Mutational analysis of a minibinder against a bacterial DUF7689 protein

The target was a bacterial DUF7689 domain-containing protein, possibly represented here by a single domain. The binder was a 67-residue minibinder. All structures and binding effects described below came from computation rather than experiment.

Target sequence: MKDRFEKEVVSILPESIKIVELPPGEKHQYNCFAYALDLHDDIEPFKDGFVYSSFVKYLLDKNELEKISEMPQKGDIVLYWNGNDLKHAGKVIDGDIVISKWSGGPLLEHSLLHVPVEYGDRIEYYRILSVSKIKQTLEQHKELNQP

Starting binder sequence: QRRPDGRPTGPIFEFLLGTYPDLTAFTTEEELRELQRAAEELERRGVPAEEIIARLIATALAMYENR

Folding the sequences together gives this model.
């Protein structure tokens, strides 16, 4: 089912949305937040490979990510808000081009707002200060990483 | 259908169905109504047609992957 949809979807994707990587196998699944935080290759601190919005919000509350109010740079995190709900995250590649993991699906390169409608259209940019600090925080506060 | 400048004529949802007819093979009737409502809302807000089309296709992909 998924393989057929992915094959057929390639033919209907607009030019602004490109598949970079097919979904990983179940043993190595990760989500948009894990990818954006550079945690997707390190499974030990979170069992299912998922980083949930609750943990990201904790990082924001503790200023462990630097908010960017100017032009974002390659590698900066883009967060997508629908109202007060943090719905999605990706990494800036160039200008308004983002790379992001869509749920359990593929890794995609796309224009900033060319995302599912439910992801919203309020955008914020952040910069990782220390990946090792984020890993340490996740290991020390695993209970904060909940659906 | 398109104007000479490449912009769609008429409602964007109808353009989407005409341009991407396989979309109906991957969505339920309820999901199609949701896509139509989203298209109408984005049109009302003045969102550019290219962005609306991309967002609707992205939404359909997300709906399908979440089933």
């Amino acid at each position: 089912m998924k393989d057929r949809f992915e094959k057929e979807v390639v033919s209907i994707l607009p030019e602004s949305i490109k598949i970079v990587e097919l979904p990983p196998g179940e043993k190595h699944q990760y989500n948009c937040f894990a990818y954006a935080l550079d945690l997707h290759d390190d499974i030990e601190p979170f069992k299912d490979g998922f980083v949930y919005s609750s943990f990201v919000k904790y990082l924001l509350d503790k200023n462990e990510l630097e908010k960017i109010s100017e032009m974002p740079q390659k590698g900066d995190i883009v967060l997508y808000w629908n109202g007060n709900d943090l719905k999605h995250a990706g990494k800036v590649i160039d200008g308004d081009i983002v790379i992001s993991k869509w749920s359990g699906g593929p890794l995609l390169e796309h224009s900033l707002l060319h995302v599912p409608v439910e992801y919203g259209d309020r955008i914020e940019y952040y910069r990782i200060l220390s990946v090792s600090k984020i890993k340490q925080t996740l290991e020390q506060h695993k209970e904060l990483n909940q659906p | 259908q398109r104007r000479p400048d490449g912009r769609p004529t008429g409602p964007i949802f109808e353009f989407l169905l005409g341009t991407y007819p396989d979309l109906t093979a991957f969505t339920t009737e309820e999901e199609l109504r949701e896509l139509q409502r989203a298209a109408e809302e984005l049109e009302r807000r003045g969102v550019p047609a290219e962005e609306i089309i991309a967002r609707l296709i992205a939404t359909a992909l997300a709906m399908y992957e979440n089933r």

The site on the target comprised a helical stretch bearing F5, E8, V9 and I12, the adjoining P14, a strand region around W102, and a largely loop-like segment from L113 to D121. The starting binder met it mainly through helix 4, with additional contacts from the Y20 loop and helices 2 and 3. Each candidate was made from, and compared with, the best design up to that point, termed the reference. Mutations always refer to the binder.

Candidate 1. E41R was predicted to make the binder bind the target better. In helix 3, E41 had made no persistent target contact, and R41 only grazed target V117. Elsewhere, binder F26 moved from target F5 to V9 and I12, and binder I57 gained contact with target L13. The charge reversal may have suited the nearby target segment, which carries the acidic E118 and D121, but no new salt bridge appeared and the direct contact explained little. E41R was carried forward.

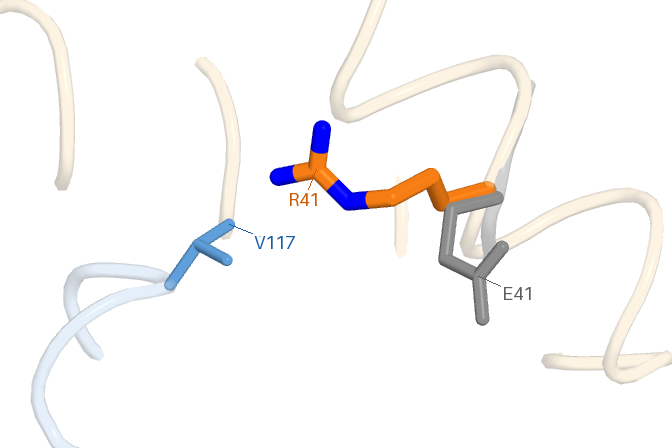
E41R near target V117, with the old side chain in gray, the new one in orange and the target in blue. In every panel, a dashed line is a polar contact in that particular model; some don't hold up in repeat predictions, and the text doesn't count them.

Candidate 2. Modeling suggested that, upon A54V, the binder lost much of its affinity for the target. A54, in helix 4, had rested against target H114. Valine kept that contact and added P14, but binder E51 lost its packing against target L113 and H114, and binder R55 lost its packing against L113. The branched side chain was probably too bulky for this spot and pushed the neighboring part of the helix away from the target loop. The reference was unchanged.

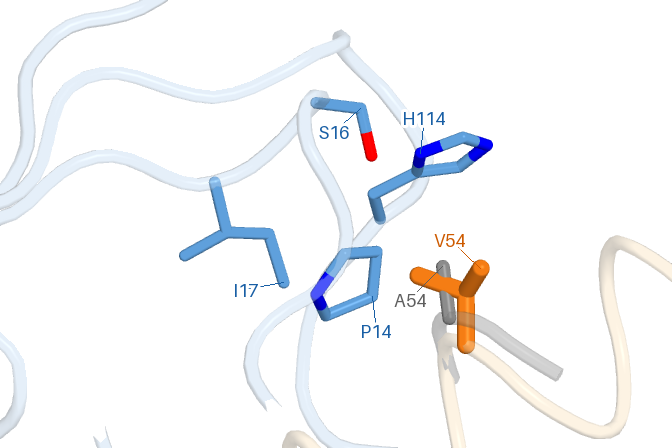
A54V with target P14, S16, I17 and H114.

Candidate 3. The prediction for A38Q/E65F was an improvement. In helix 3, Q38 lay against target V117, which alanine had scarcely reached. Near the end of helix 4, E65 had contacted target F5 and G105, and F65 extended this to W102 and P106. Binder I57 lost its contact with target L13. An aromatic ring plausibly suited this nonpolar patch better than a carboxylate, although the share of each mutation could not be separated. Both were carried forward.

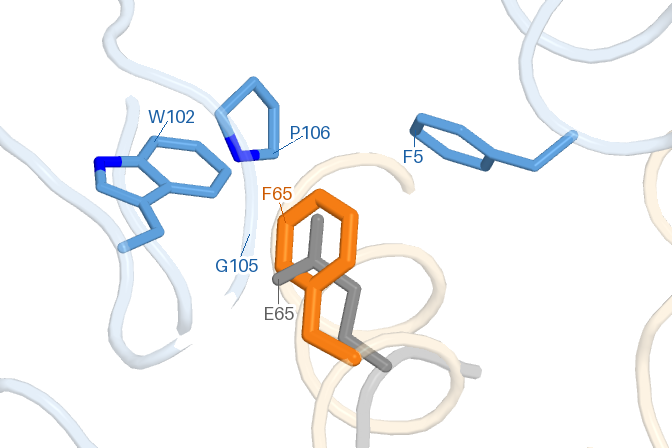
E65F with target F5, W102, G105 and P106.

Candidate 4. With F26I, the binder was expected to bind the target better. F26, in helix 2, had contacted target V9 and I12, whereas isoleucine retained only I12. At the same time, binder Y64 gained packing against V9 and a hydrogen bond to target E8, and binder N66 formed a hydrogen bond to target S103. The smaller side chain may have made room for the end of helix 4 to settle against the target. F26I joined the reference.

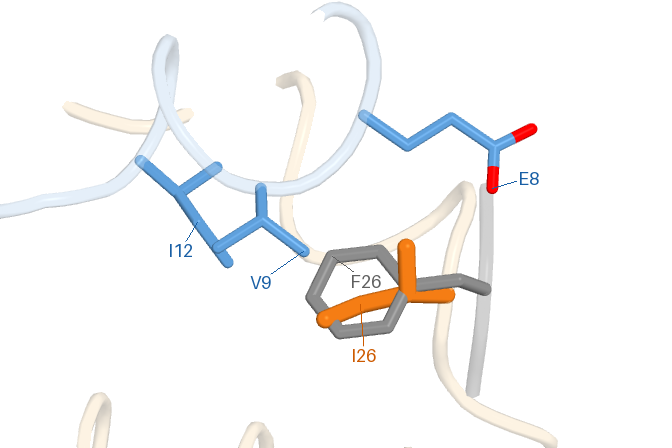
F26I with target E8, V9 and I12.

Candidate 5. Modeling suggested that, upon E51K/A54G, the binder suffered a large loss of affinity. In the reference, these helix 4 residues had lain against target L113 and H114, respectively. The candidate could not be placed on the target reliably, so its contacts could not be interpreted. Glycine removes the methyl group and tends to destabilize helices, while lysine reverses the charge at position 51. Either change, or both, could have been responsible, and neither was kept.

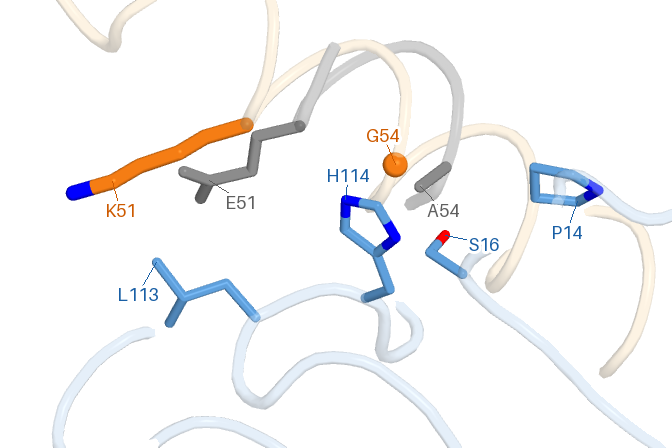
E51K/A54G with target P14, S16, L113 and H114.

Candidate 6. E50R amounted to a predicted setback. E50 had made only marginal contact with target H114, and arginine found no lasting partner. The contacts of binder Y20 with target P14 and of binder E51 with target L113 were also lost. The charge reversal may have disturbed the seating of this end of helix 4, although so slight an original contact did not itself account for the result. E50 was retained.

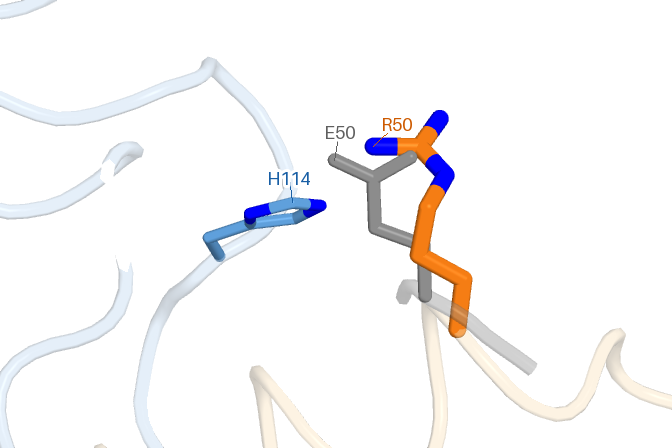
E50R near target H114.

Candidate 7. T24V was predicted to leave binding essentially unchanged. Neither threonine nor valine at this helix 2 position made sustained contact with the target. Exchanging a hydroxyl for a methyl group therefore had no evident bearing on the interface, and the mutation was not adopted.

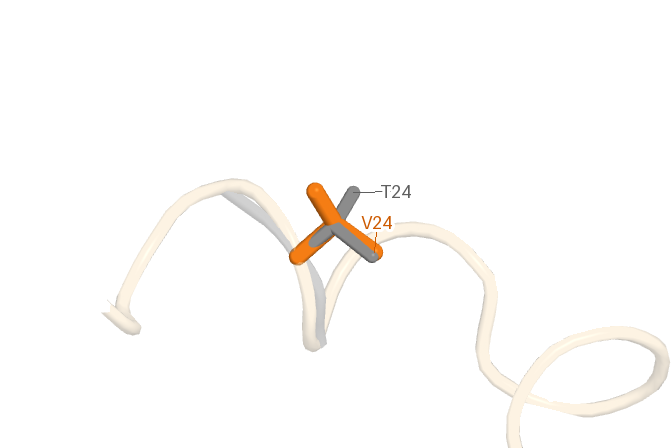
T24V, with no target residue close enough to be drawn.

Candidate 8. Modeling suggested that, upon R55Q, the binder lost affinity for the target. From helix 4, R55 had hydrogen-bonded to the backbone of target L113, V115, P116 and G120 and had lain against V117. Glutamine kept only the bond to L113. Binder E51 gained a hydrogen bond to target H114 but lost L113, while binder Y20 and I57 lost target P14 and I12, respectively. A shorter, neutral side chain was probably a poorer match for a loop presenting backbone carbonyl oxygens, which interact favorably with a cation. The reference stood.

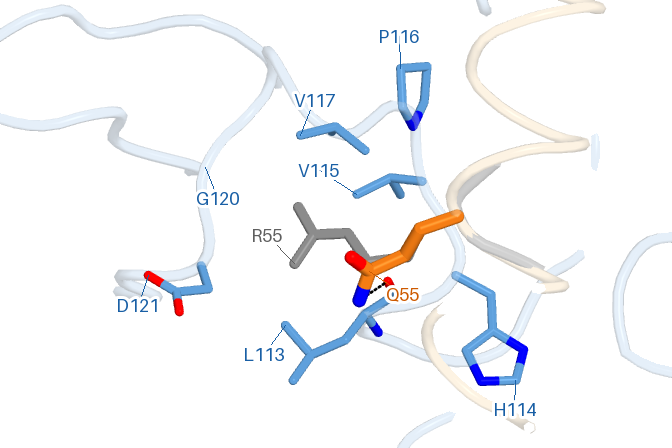
R55Q with the target segment L113 to V117, G120 and D121.

Candidate 9. The modeled result for Y20L/R55L was a setback. In the binder loop, L20 kept the tyrosine's contact with target I12 but not with P14. L55, which has neither a charge nor side-chain hydrogen-bond donors, merely brushed target L113, V115, P116 and V117. Binder E51 again exchanged packing against L113 for a hydrogen bond to H114, and binder Y64 lost its bond to target E8. The decline was consistent with that seen for R55Q, but a contribution from Y20L could not be excluded. Neither mutation was kept.

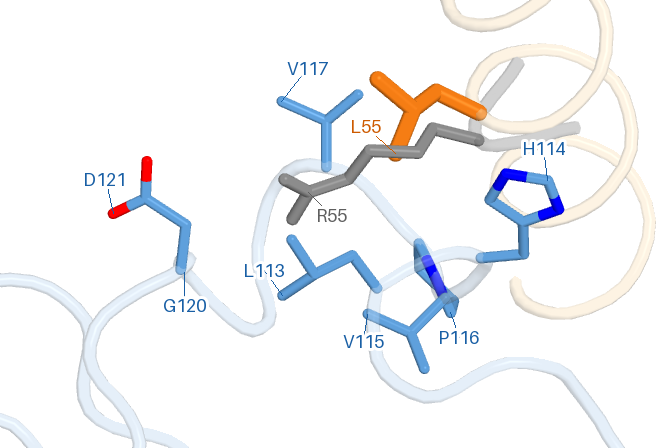
R55L with the target segment L113 to V117, G120 and D121.

Candidate 10. With R3S/N66S, the binder was expected to bind about as well as the reference. Position 3, in the N-terminal loop, did not engage the target with either residue. At the end of helix 4, serine replaced the hydrogen bond from N66 to target S103 with a glancing contact, and binder F65 gained contact with target V9. The hydrogen bond appeared dispensable, perhaps because water can readily replace such a bond at the edge of an interface. The reference was unchanged.

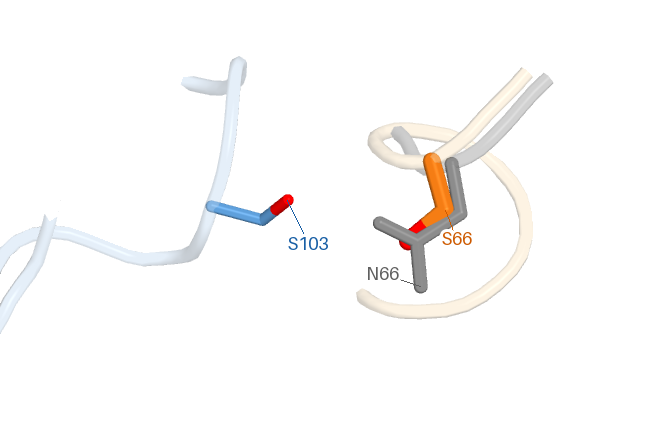
N66S beside target S103.

Candidate 11. Modeling suggested that, upon A62E, the binder retained its affinity for the target. A62, in helix 4, had sat against target P116. Glutamate preserved this contact, reached Y119 and hydrogen-bonded to S103, but it also approached the like-charged target E118. Repulsion and the cost of shedding water from the carboxylate may have offset the added interactions. A62E was not carried forward.

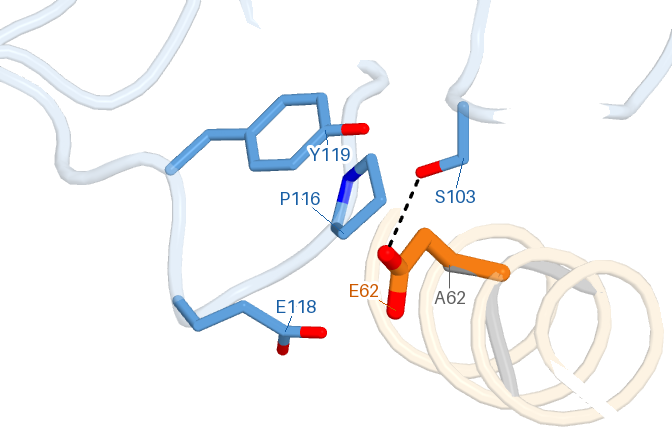
A62E with target S103, P116, E118 and Y119.

Candidate 12. E14R/N66S was computed to be a neutral change. Position 14, in helix 1, had no stable target contact before or after the charge reversal. S66 again lost the hydrogen bond to target S103 and remained only loosely in touch with it. This supported the view that the bond contributed little. Neither mutation was adopted.

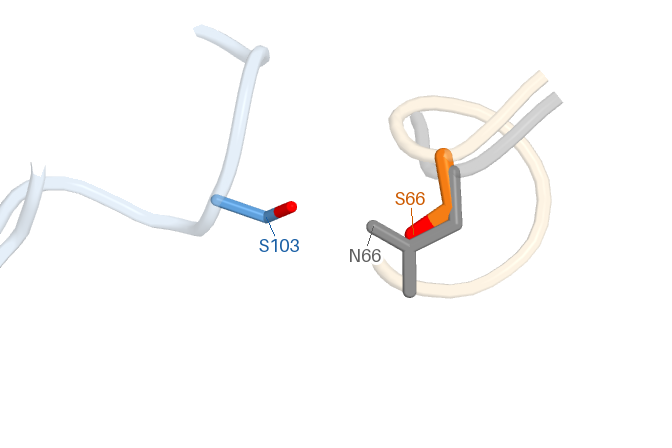
N66S near target S103.

Candidate 13. F65L/N66S was predicted to make no appreciable difference to binding. L65 kept the phenylalanine's contacts with target F5 and P106 but lost W102 and G105, and S66 had no persistent target contact. Binder L61 gained target F5 and lost I12. A smaller hydrophobic residue thus appeared sufficient at position 65, possibly helped by the adjustment of L61. The reference kept F65 and N66.

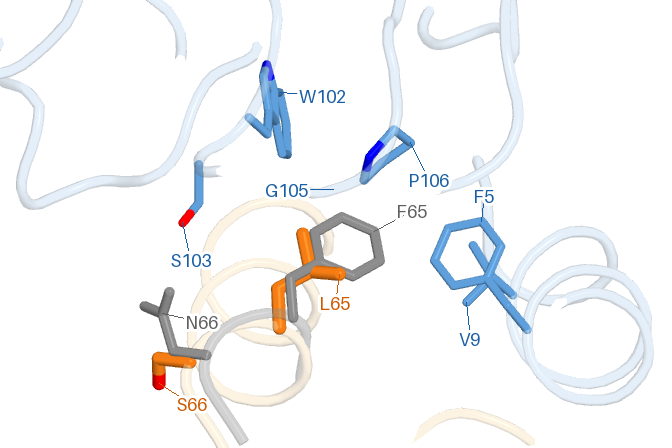
F65L/N66S with target F5, V9, W102, S103, G105 and P106.

Candidate 14. Modeling suggested that, upon R45L, affinity remained about the same. R45, in helix 3, had formed a salt bridge with target D121, whereas leucine did not engage the target. The ion pair evidently added little, as is common for salt bridges that remain exposed to water. The mutation was not kept.

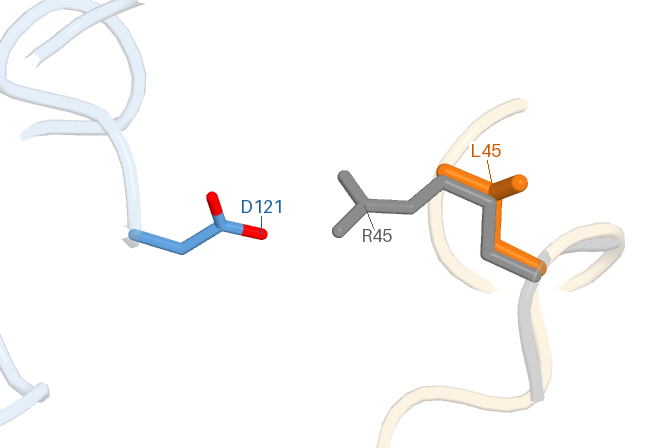
R45L near target D121.

Candidate 15. The prediction for R55Y was a large setback. Tyrosine kept the contact with target V117 but made none of the arginine's backbone hydrogen bonds. The binder shifted on the target, and its Y20 and E51 lost target P14 and L113, respectively. A rigid, uncharged ring probably could neither fit the space occupied by arginine nor satisfy the surrounding carbonyls. R55 remained in the reference.

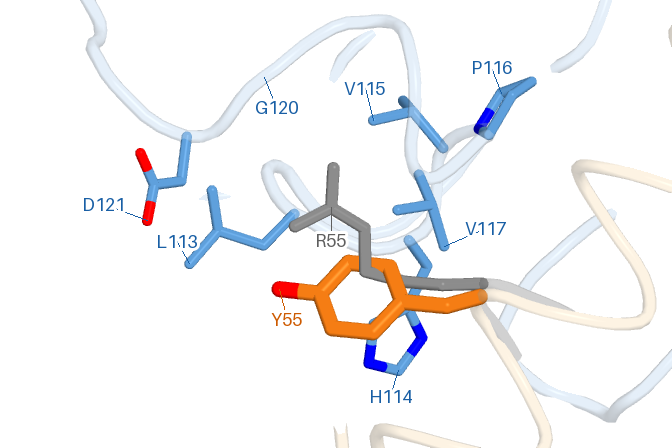
R55Y with the target segment L113 to V117, G120 and D121.

Candidate 16. With R55K, the binder was expected to bind the target about equally well. Like glutamine, lysine kept only the backbone hydrogen bond to target L113. Unlike glutamine, it preserved the contacts of binder Y20, E51 and I57, and binder I26 also gained contact with target E8. The comparison suggested that a positive charge on a long, flexible side chain mattered more here than the full hydrogen-bond network of arginine. R55K was not adopted.

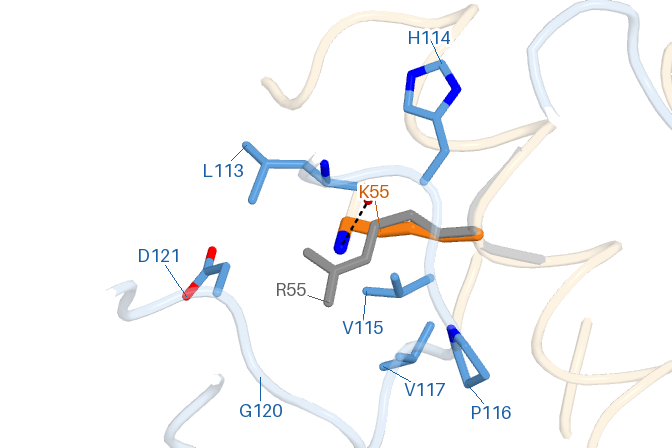
R55K with the target segment L113 to V117, G120 and D121.

The best design overall was candidate 4, which carried F26I/A38Q/E41R/E65F. It was predicted to bind far better than the starting design, and its interface was modeled with confidence.

Final binder sequence: QRRPDGRPTGPIFEFLLGTYPDLTAITTEEELRELQRQAERLERRGVPAEEIIARLIATALAMYFNR

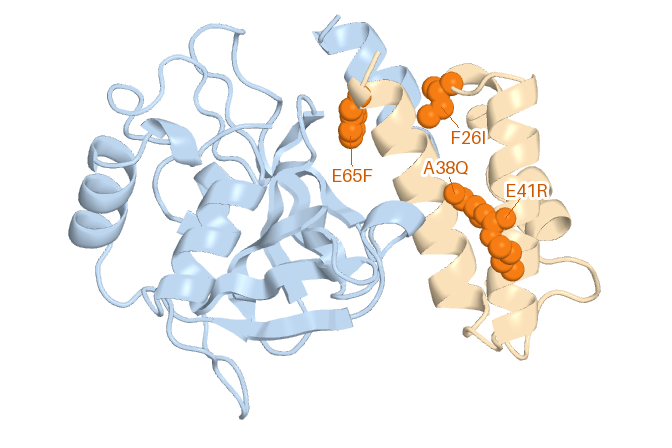
The final complex, with the target in pale blue, the binder in pale orange and the side chains that differ from the start as orange spheres.

Overall, the predictions favored a binder whose helix 4 lay closely along the target, with a long cationic residue at position 55 facing the backbone of the target's L113 to G120 segment. Arginine and lysine both served, whereas glutamine, tyrosine and, in a double mutant, leucine fared worse. Alanine was preferred at position 54, against target H114, and glutamate at position 50. Binder Y20, I57, A58 and L61 supplied nonpolar packing against target V9, I12, P14, W102, V115 and P116, although none was varied alone. A hydrophobic residue at position 65, phenylalanine or leucine, suited target F5 and P106. Isoleucine was favored over phenylalanine at position 26, and arginine over glutamate at position 41, while Q38 beside target V117 was supported only together with F65. The salt bridge to target D121 and the hydrogen bonds to S103 appeared optional, and changes away from the interface at positions 3, 14 and 24 offered no evident gain. The changes that the predictions most strongly disfavored were added bulk at position 54, an aromatic ring at position 55 and the E51K/A54G combination.